Fitting a minibinder to a hemerythrin-like helical surface

A protein surface that mixes oily and charged side chains poses an awkward chemical problem. Covering the oily groups is favorable, but the charges beside them give up water reluctantly and need suitable partners when they do. The target here, a hemerythrin-like domain-containing protein from Sphingomonas, presented such a surface, with phenylalanine, valine and leucine lying among acidic and basic residues on its helices.

The target sequence, which may be one domain of the protein, was: MRALMQEHRALCEAPSPDSQALGHIRWRLAHCSRQRMTFLHDVVFAAAERHADVPGAADMLSYKAALPAYRQRISTFLARWPMDAIIAEWNLYRAESARFRPQIHRMLQTEDLFLSRLESGLATSGRIEPQRPTIALQAR

The starting design was a 68-residue minibinder: MNQYQRVLKYILKKFAEEVLKNPPTLSPAEKEYYKKKLGKIGKAYREFMGPDDPDSERIYEELAKALA

Modelled complex:
């Protein structure tokens, strides 16, 4: 996911749109995002809902409750920017992508902390990892 | 194993701790709950796991048999 975001960022640094590269990277990002969200809902959040001893379960469920608002903002951004709009308003797309990118990075950072806690639980046979403060998904 | 595979293995083990108790302790409603969750986890297992983790495959198969 992060590597794909870096590729997309690099394409947005060009003075004009590379529509073939943008189409390919946007498809890869959408596929990876769907796969990640399915995994979070079907595996991670499912476990946190059933097993309170899962490391960080309360933080995971708080994050799950906030996800619909973030997903709606992502969906709205994607619907605003079909390829013909990106080509027609390239500088606006670059600017809006740059404003949106930090929100995506904060989401990925929070999710990576959840995954890291769970995989450390495998190494410690289910021991609870030291608590990290919940990084509230502060609106920015 | 990548991070998703390690996380999935941890979650399979957590489910096994409850489902594979001897003697069995699940009510019919709890069995149905776990049956639905195993179906979703099975999709994730097939998507992210290769055939390269026999331990996770064994746990998943034991869960499937116990909840059948």
């Amino acid at each position: 996911m992060r590597a794909l975001m870096q590729e997309h960022r690099a394409l947005c640094e060009a003075p004009s749109p590379d529509s073939q590269a943008l189409g390919h990277i946007r498809w890869r990002l959408a596929h990876c995002s769907r796969q990640r969200m399915t995994f979070l809902h079907d595996v991670v959040f499912a476990a946190a809902e059933r097993h309170a001893d899962v490391p960080g379960a309360a933080d995971m469920l708080s994050y799950k409750a906030a996800l619909p608002a973030y997903r709606q903002r992502i969906s709205t951004f994607l619907a605003r920017w079909p390829m013909d709009a990106i080509i027609a308003e390239w500088n606006l797309y670059r600017a809006e992508s740059a404003r949106f990118r930090p929100q995506i990075h904060r989401m990925l950072q929070t999710e990576d902390l959840f995954l890291s806690r769970l995989e450390s639980g495998l190494a410690t046979s289910g021991r609870i990892e030291p608590q990290r403060p919940t990084i509230a998904l502060q609106a920015r | 194993m990548n991070q998703y595979q390690r996380v999935l293995k941890y979650i399979l083990k957590k489910f096994a701790e409850e489902v594979l108790k001897n003697p069995p302790t699940l009510s019919p409603a709890e069995k149905e709950y776990y049956k639905k969750k195993l179906g979703k986890i099975g999709k994730a297992y097939r998507e992210f796991m290769g055939p390269d983790d026999p331990d996770s495959e064994r746990i998943y198969e034991e869960l499937a048999k116990a909840l059948a």

All structures and binding effects described here were predicted by computation, and none was measured in an experiment.

In the starting model, the binder met the target with its first and second helices. Each mutant was made from the working design, meaning the best design up to that point, and was compared with it.

The first mutant carried Q3V, near the start of the binder's first helix, and predicted affinity increased. The glutamine had rested against the target's L115 and formed a hydrogen bond with its E119. Valine gave up that bond but stayed against the leucine, a plausible match for a small nonpolar side chain. The binder also shifted on the target, losing a hydrogen bond from its Y34 to the target's R50 and a contact from its F48 to the target's Q35, so the gain may not have been purely local. Q3V entered the working design.

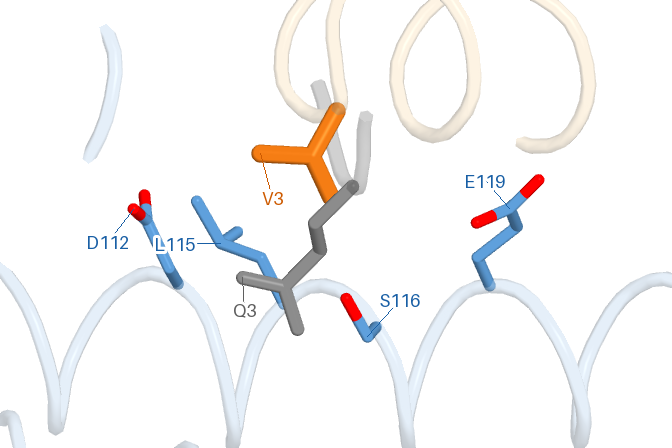
Q3V is shown with the old side chain in gray, the new one in orange, and target residues D112, L115, S116 and E119 in blue. Here and below, any dashes link polar atoms that lie close in one sampled model; the discussion ignores those that don't recur across predictions.

Combining L8Q, I11E, A29L and Y33S caused a large decrease in predicted affinity. On the first helix, L8 had touched the target's F39, while I11 had nestled against its V43, V44 and A47. On the second, A29 had grazed the target's L137, and Y33 had met its P133 and L137. The mutant could not be placed reliably on the target. Putting an amide and a charge against a nonpolar patch was a likely cause, although the four changes could not be judged separately.

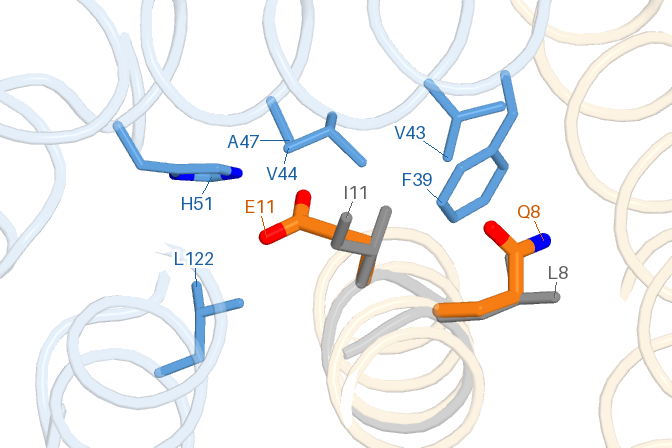
I11E and L8Q are overlaid on the earlier design's pose, near target residues F39, V43, V44 and A47.

The next mutant brought together Y10F, E18Q, E30A and F48M, and predicted affinity fell sharply. Y10 had lain against the target's E119, L122 and A123, and F48 against its F39. The binder's E18 and E30 had formed salt bridges with the target's R50 and R132, respectively. The changes removed two negative charges, a hydroxyl and an aromatic ring at once, and no dependable complex emerged to suggest which loss mattered.

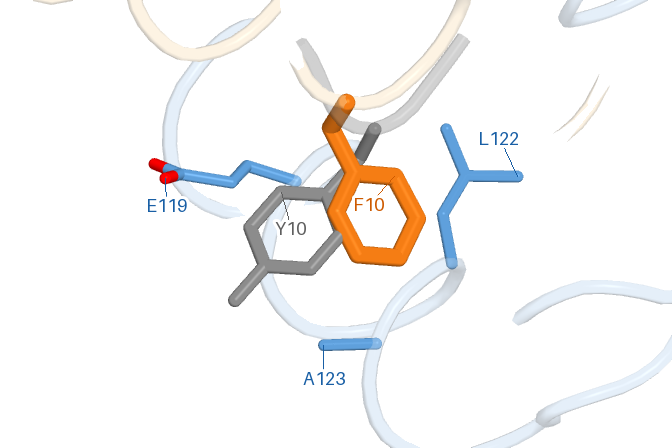
Y10F appears beside target residues E119, L122 and A123.

With E30K alone, predicted affinity stayed about the same. The glutamate on the second helix had paired with the target's R132 and touched its L137, whereas lysine found no lasting partner. Since even a reversal of charge was tolerated, that salt bridge probably contributed little, as is common for ion pairs exposed to water. The working design kept E30.

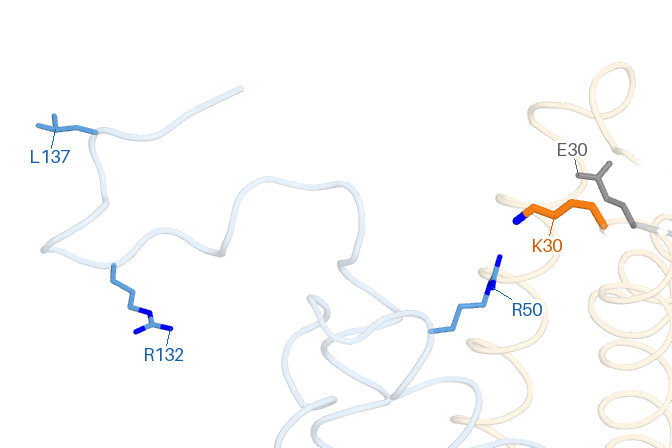
E30K is shown with target residues R50, R132 and L137.

K40F, also on the second helix, decreased predicted affinity. Both side chains lay against the target's D42, but phenylalanine offered that acid no positive charge, which may explain the loss. New contacts appeared elsewhere: the binder's Y34 hydrogen-bonded to the target's R50, K37 bonded to the backbone of the target's D42, and I41 met the target's V43. These additions did not make a better design, and the change was set aside.

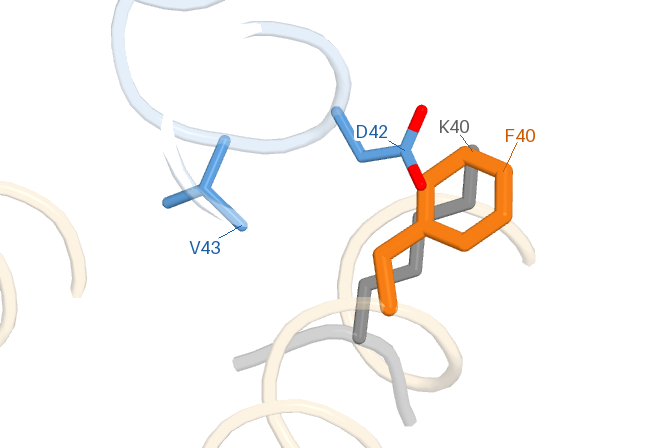
K40F is drawn next to target residues D42 and V43.

When R6F, E17Q, Y34F and I41V were made together, predicted affinity decreased steeply. R6 had formed a salt bridge with the target's E119. The other three had been less involved, with E17 lacking a stable partner and Y34 and I41 only brushing the target's R50 and V43. That made the loss of arginine a natural suspect, but the mutant had no trustworthy bound structure, and R6F was not tested alone.

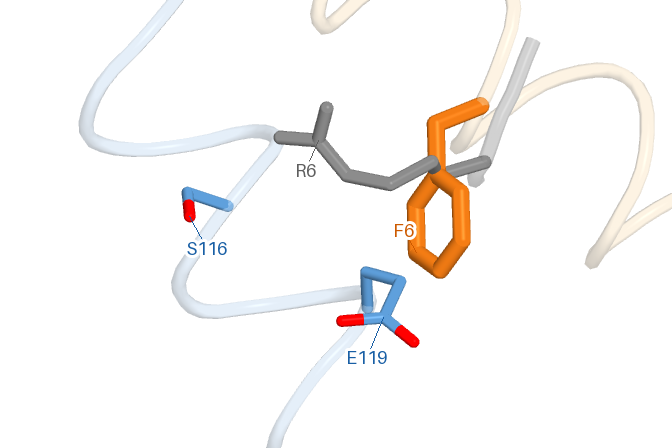
R6F is shown alongside target residues S116 and E119.

Y33E left predicted affinity essentially unchanged. The tyrosine had leaned on P133 and L137 near the end of the target chain, while glutamate made no persistent contact. The binder shifted, and its Y34 regained a hydrogen bond to the target's R50. Either the ring's contacts were worth little or the rearrangement made up for them. Y33 stayed in the working design.

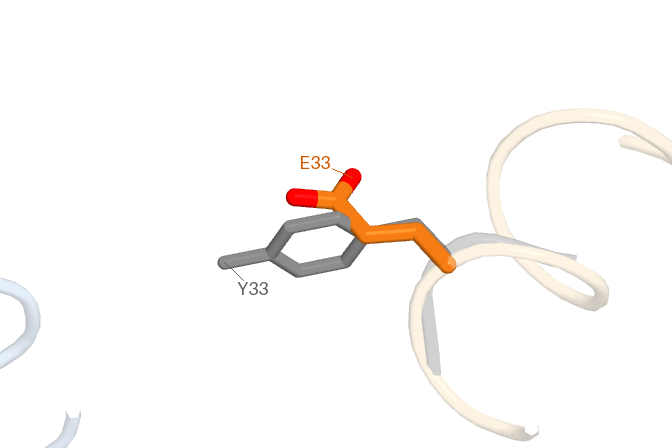
Y33E is shown with the old binder overlaid on the new pose and no target residue near enough to draw.

The single change V7E produced a large drop in predicted affinity. Valine had sat on the first helix against the target's L115 and E119, and with glutamate there the binder no longer had a well-defined position. The likely difficulty was twofold: a carboxylate would have to shed water beside a leucine, and it would approach another negative charge. Here the damage could be traced to one position.

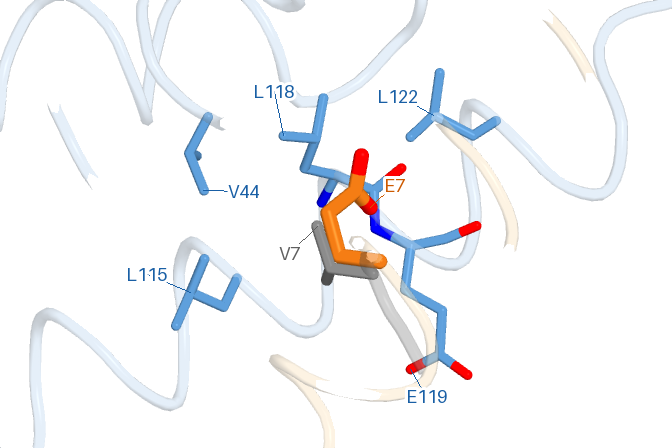
V7E is superimposed on the earlier design's pose, among target residues V44, L115, L118, E119 and L122.

After L8I, predicted affinity decreased. Isoleucine still reached the target's F39, as leucine had, but the binder's I11 lost contact with the target's V44, while the binder's E47 gained one with the target's Q35. Leucine and isoleucine have the same atoms and branch at different points. The result suggested that this part of the interface was sensitive to shape as well as oiliness, and L8 was retained.

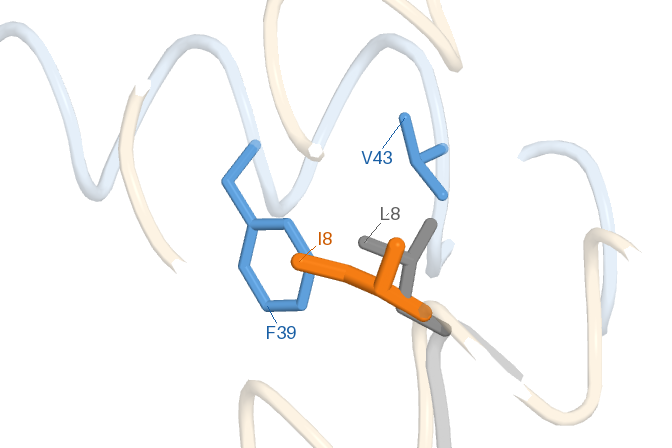
L8I appears with target residues F39 and V43.

F48Y made no appreciable difference to predicted affinity. Both rings reached from the second helix to the target's F39, and the added hydroxyl picked up no new partner. The site apparently had room for the extra group without rewarding it, so the working design kept phenylalanine.

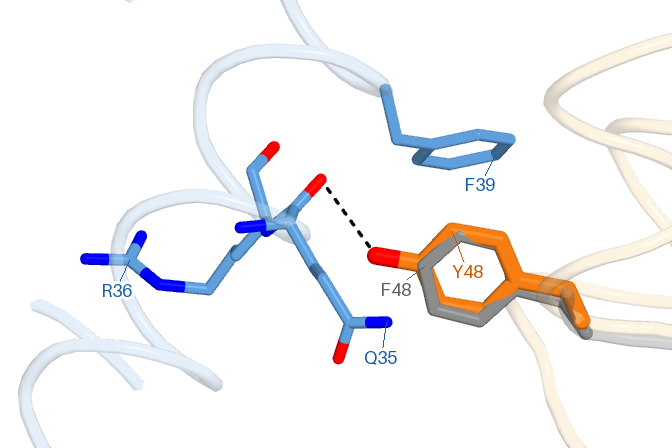
F48Y is drawn near target residues Q35, R36 and F39.

A mutant carrying R6S, V7M, E30Y and K40N had far lower predicted affinity. The original residues had supplied the salt bridge from R6 to the target's E119, the fit of V7 against its L115 and E119, the pairing of E30 with its R132, and the contact of K40 with its D42. No convincing bound arrangement was found for their replacements. Given the earlier tolerance of E30K, the other three changes seemed likelier causes, perhaps through lost charge attraction or crowding by the longer methionine.

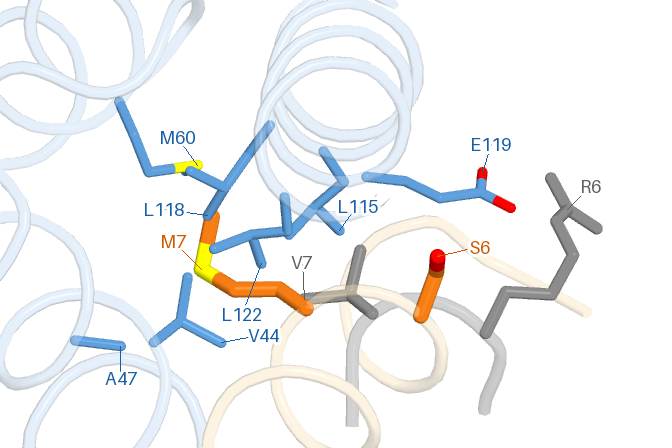
V7M and R6S are laid over the earlier design's pose, with target residues including V44, L115, L118, E119 and L122.

L8I, Y10F, E18Q and F48Y together greatly decreased predicted affinity. L8 and F48 had shared the target's F39, Y10 had covered its E119, L122 and A123, and E18 had paired with its R50. Each change looked conservative, yet the complex could no longer be modelled with confidence. L8I had been harmful alone and F48Y neutral. Y10F and E18Q had now appeared together in two poor mutants, but their individual effects remained unknown.

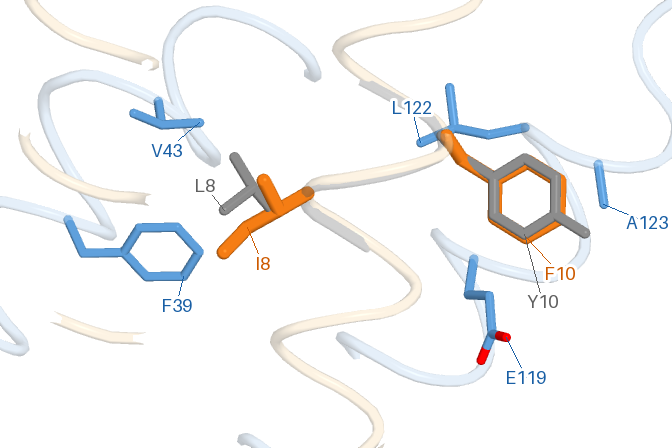
Y10F and L8I are placed on the earlier design's pose, beside target residues F39, V43, E119, L122 and A123.

Y10A, in the first helix, increased predicted affinity. Alanine kept the tyrosine's contacts with the target's E119 and L122 and lost the one with its A123. Meanwhile the binder's V7 reached the target's L118, and the binder's E18 and Y34 formed hydrogen bonds with the target's H51 and R50, respectively. Removing the bulky ring may have let the helices settle together more comfortably. Y10A joined Q3V in the working design.

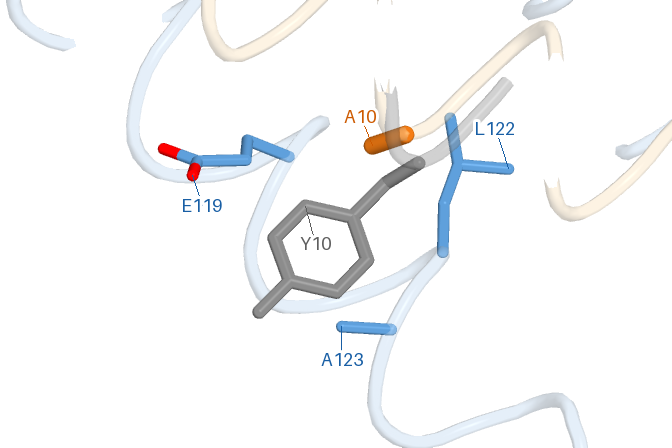
Y10A is shown against target residues E119, L122 and A123.

With E17R, K37M, K40F and K43A combined, predicted affinity rose. E17 had only skimmed the target's G126, whereas arginine lay against it and hydrogen-bonded to the backbone of the target's L122. K37 had made glancing contact with the target's D42 and A46, while methionine settled onto its V43 and A46, a sensible setting for a flexible nonpolar chain. F40 stayed against the target's D42 but lost the salt bridge that lysine had made in the working design. Binder position 43 had no regular partner before or after. The target's R50 gained a salt bridge with the binder's E30 and lost its bonds to the binder's E18 and Y34.

Because K40F alone had been unfavorable, the other changes may have outweighed it, or its effect may have differed in the new setting. No single change could be credited, and all four were carried forward.

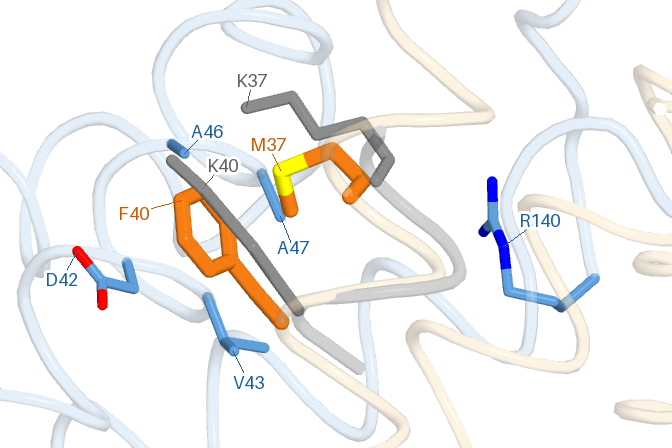
K37M and K40F appear with target residues D42, V43, A46, A47 and R140.

Following Y34D, predicted affinity held roughly level. Tyrosine had lightly touched the target's R50 and H51, and aspartate formed a salt bridge with that arginine. The binder's E18 also paired with the arginine and met the histidine, and its F15 came against the arginine, while its E30 and Y33 lost their contacts there. The target's R50 seemed to have exchanged partners for no net benefit, and the change was not kept.

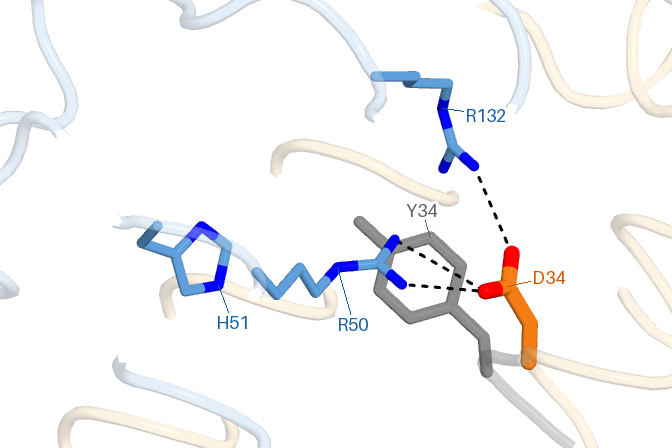
Y34D is drawn with target residues R50, H51 and R132.

The F48L mutant about matched the working design in predicted affinity. Leucine preserved the contact with the target's F39, and the binder's M37 and I41 gained contacts with the target's A47 and V43, respectively. Taken with F48Y, this suggested that position 48 could use several sizeable, largely nonpolar side chains and did not require a ring. F48 remained.

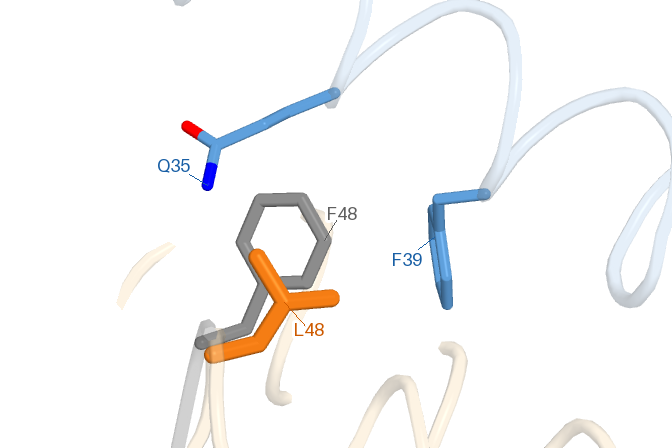
F48L is shown beside target residues Q35 and F39.

The best design overall carried Q3V, Y10A, E17R, K37M, K40F and K43A. Its predicted affinity was far higher than that of the starting design, and its interface was modelled with confidence.

Its sequence was: MNVYQRVLKAILKKFAREVLKNPPTLSPAEKEYYKKMLGFIGAAYREFMGPDDPDSERIYEELAKALA

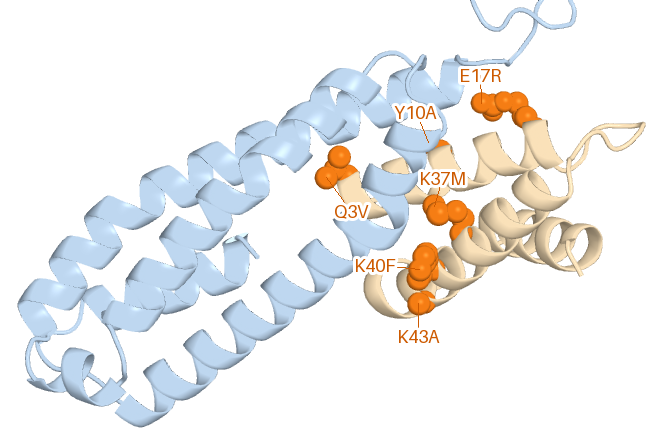
The whole final complex is shown with the target in pale blue, the binder in pale orange, and the side chains that differ from the start as orange spheres.

Against this target, the predictions favored a first helix with a compact nonpolar face. That meant valines at binder positions 3 and 7 against the target's L115, leucine at 8 against its F39, and a small alanine at 10 beside its E119 and L122. Isoleucine at 11 covered the target's V43 and A47, though it was never varied alone. Polar links bordered this face in the final model: the binder's Y4 bonded to the target's E111, R6 to its S116 and E119, K14 to its S125, and R17 to its L122 backbone. Their separate contributions were not established.

On the second helix, the favored design placed methionine at 37 over the target's V43 and A46, and a large hydrophobic residue at 48 against its F39. Binder positions 30, 33 and 34 each tolerated a very different side chain. The predictions argued against a negative charge at 7, isoleucine at 8, and swapping lysine for phenylalanine at 40 on its own. They also counselled caution, from combined changes only, about making 8 and 11 polar or removing the arginine at 6. Overall, they favored a well-fitted nonpolar face over simply adding hydrogen bonds or salt bridges at its edge.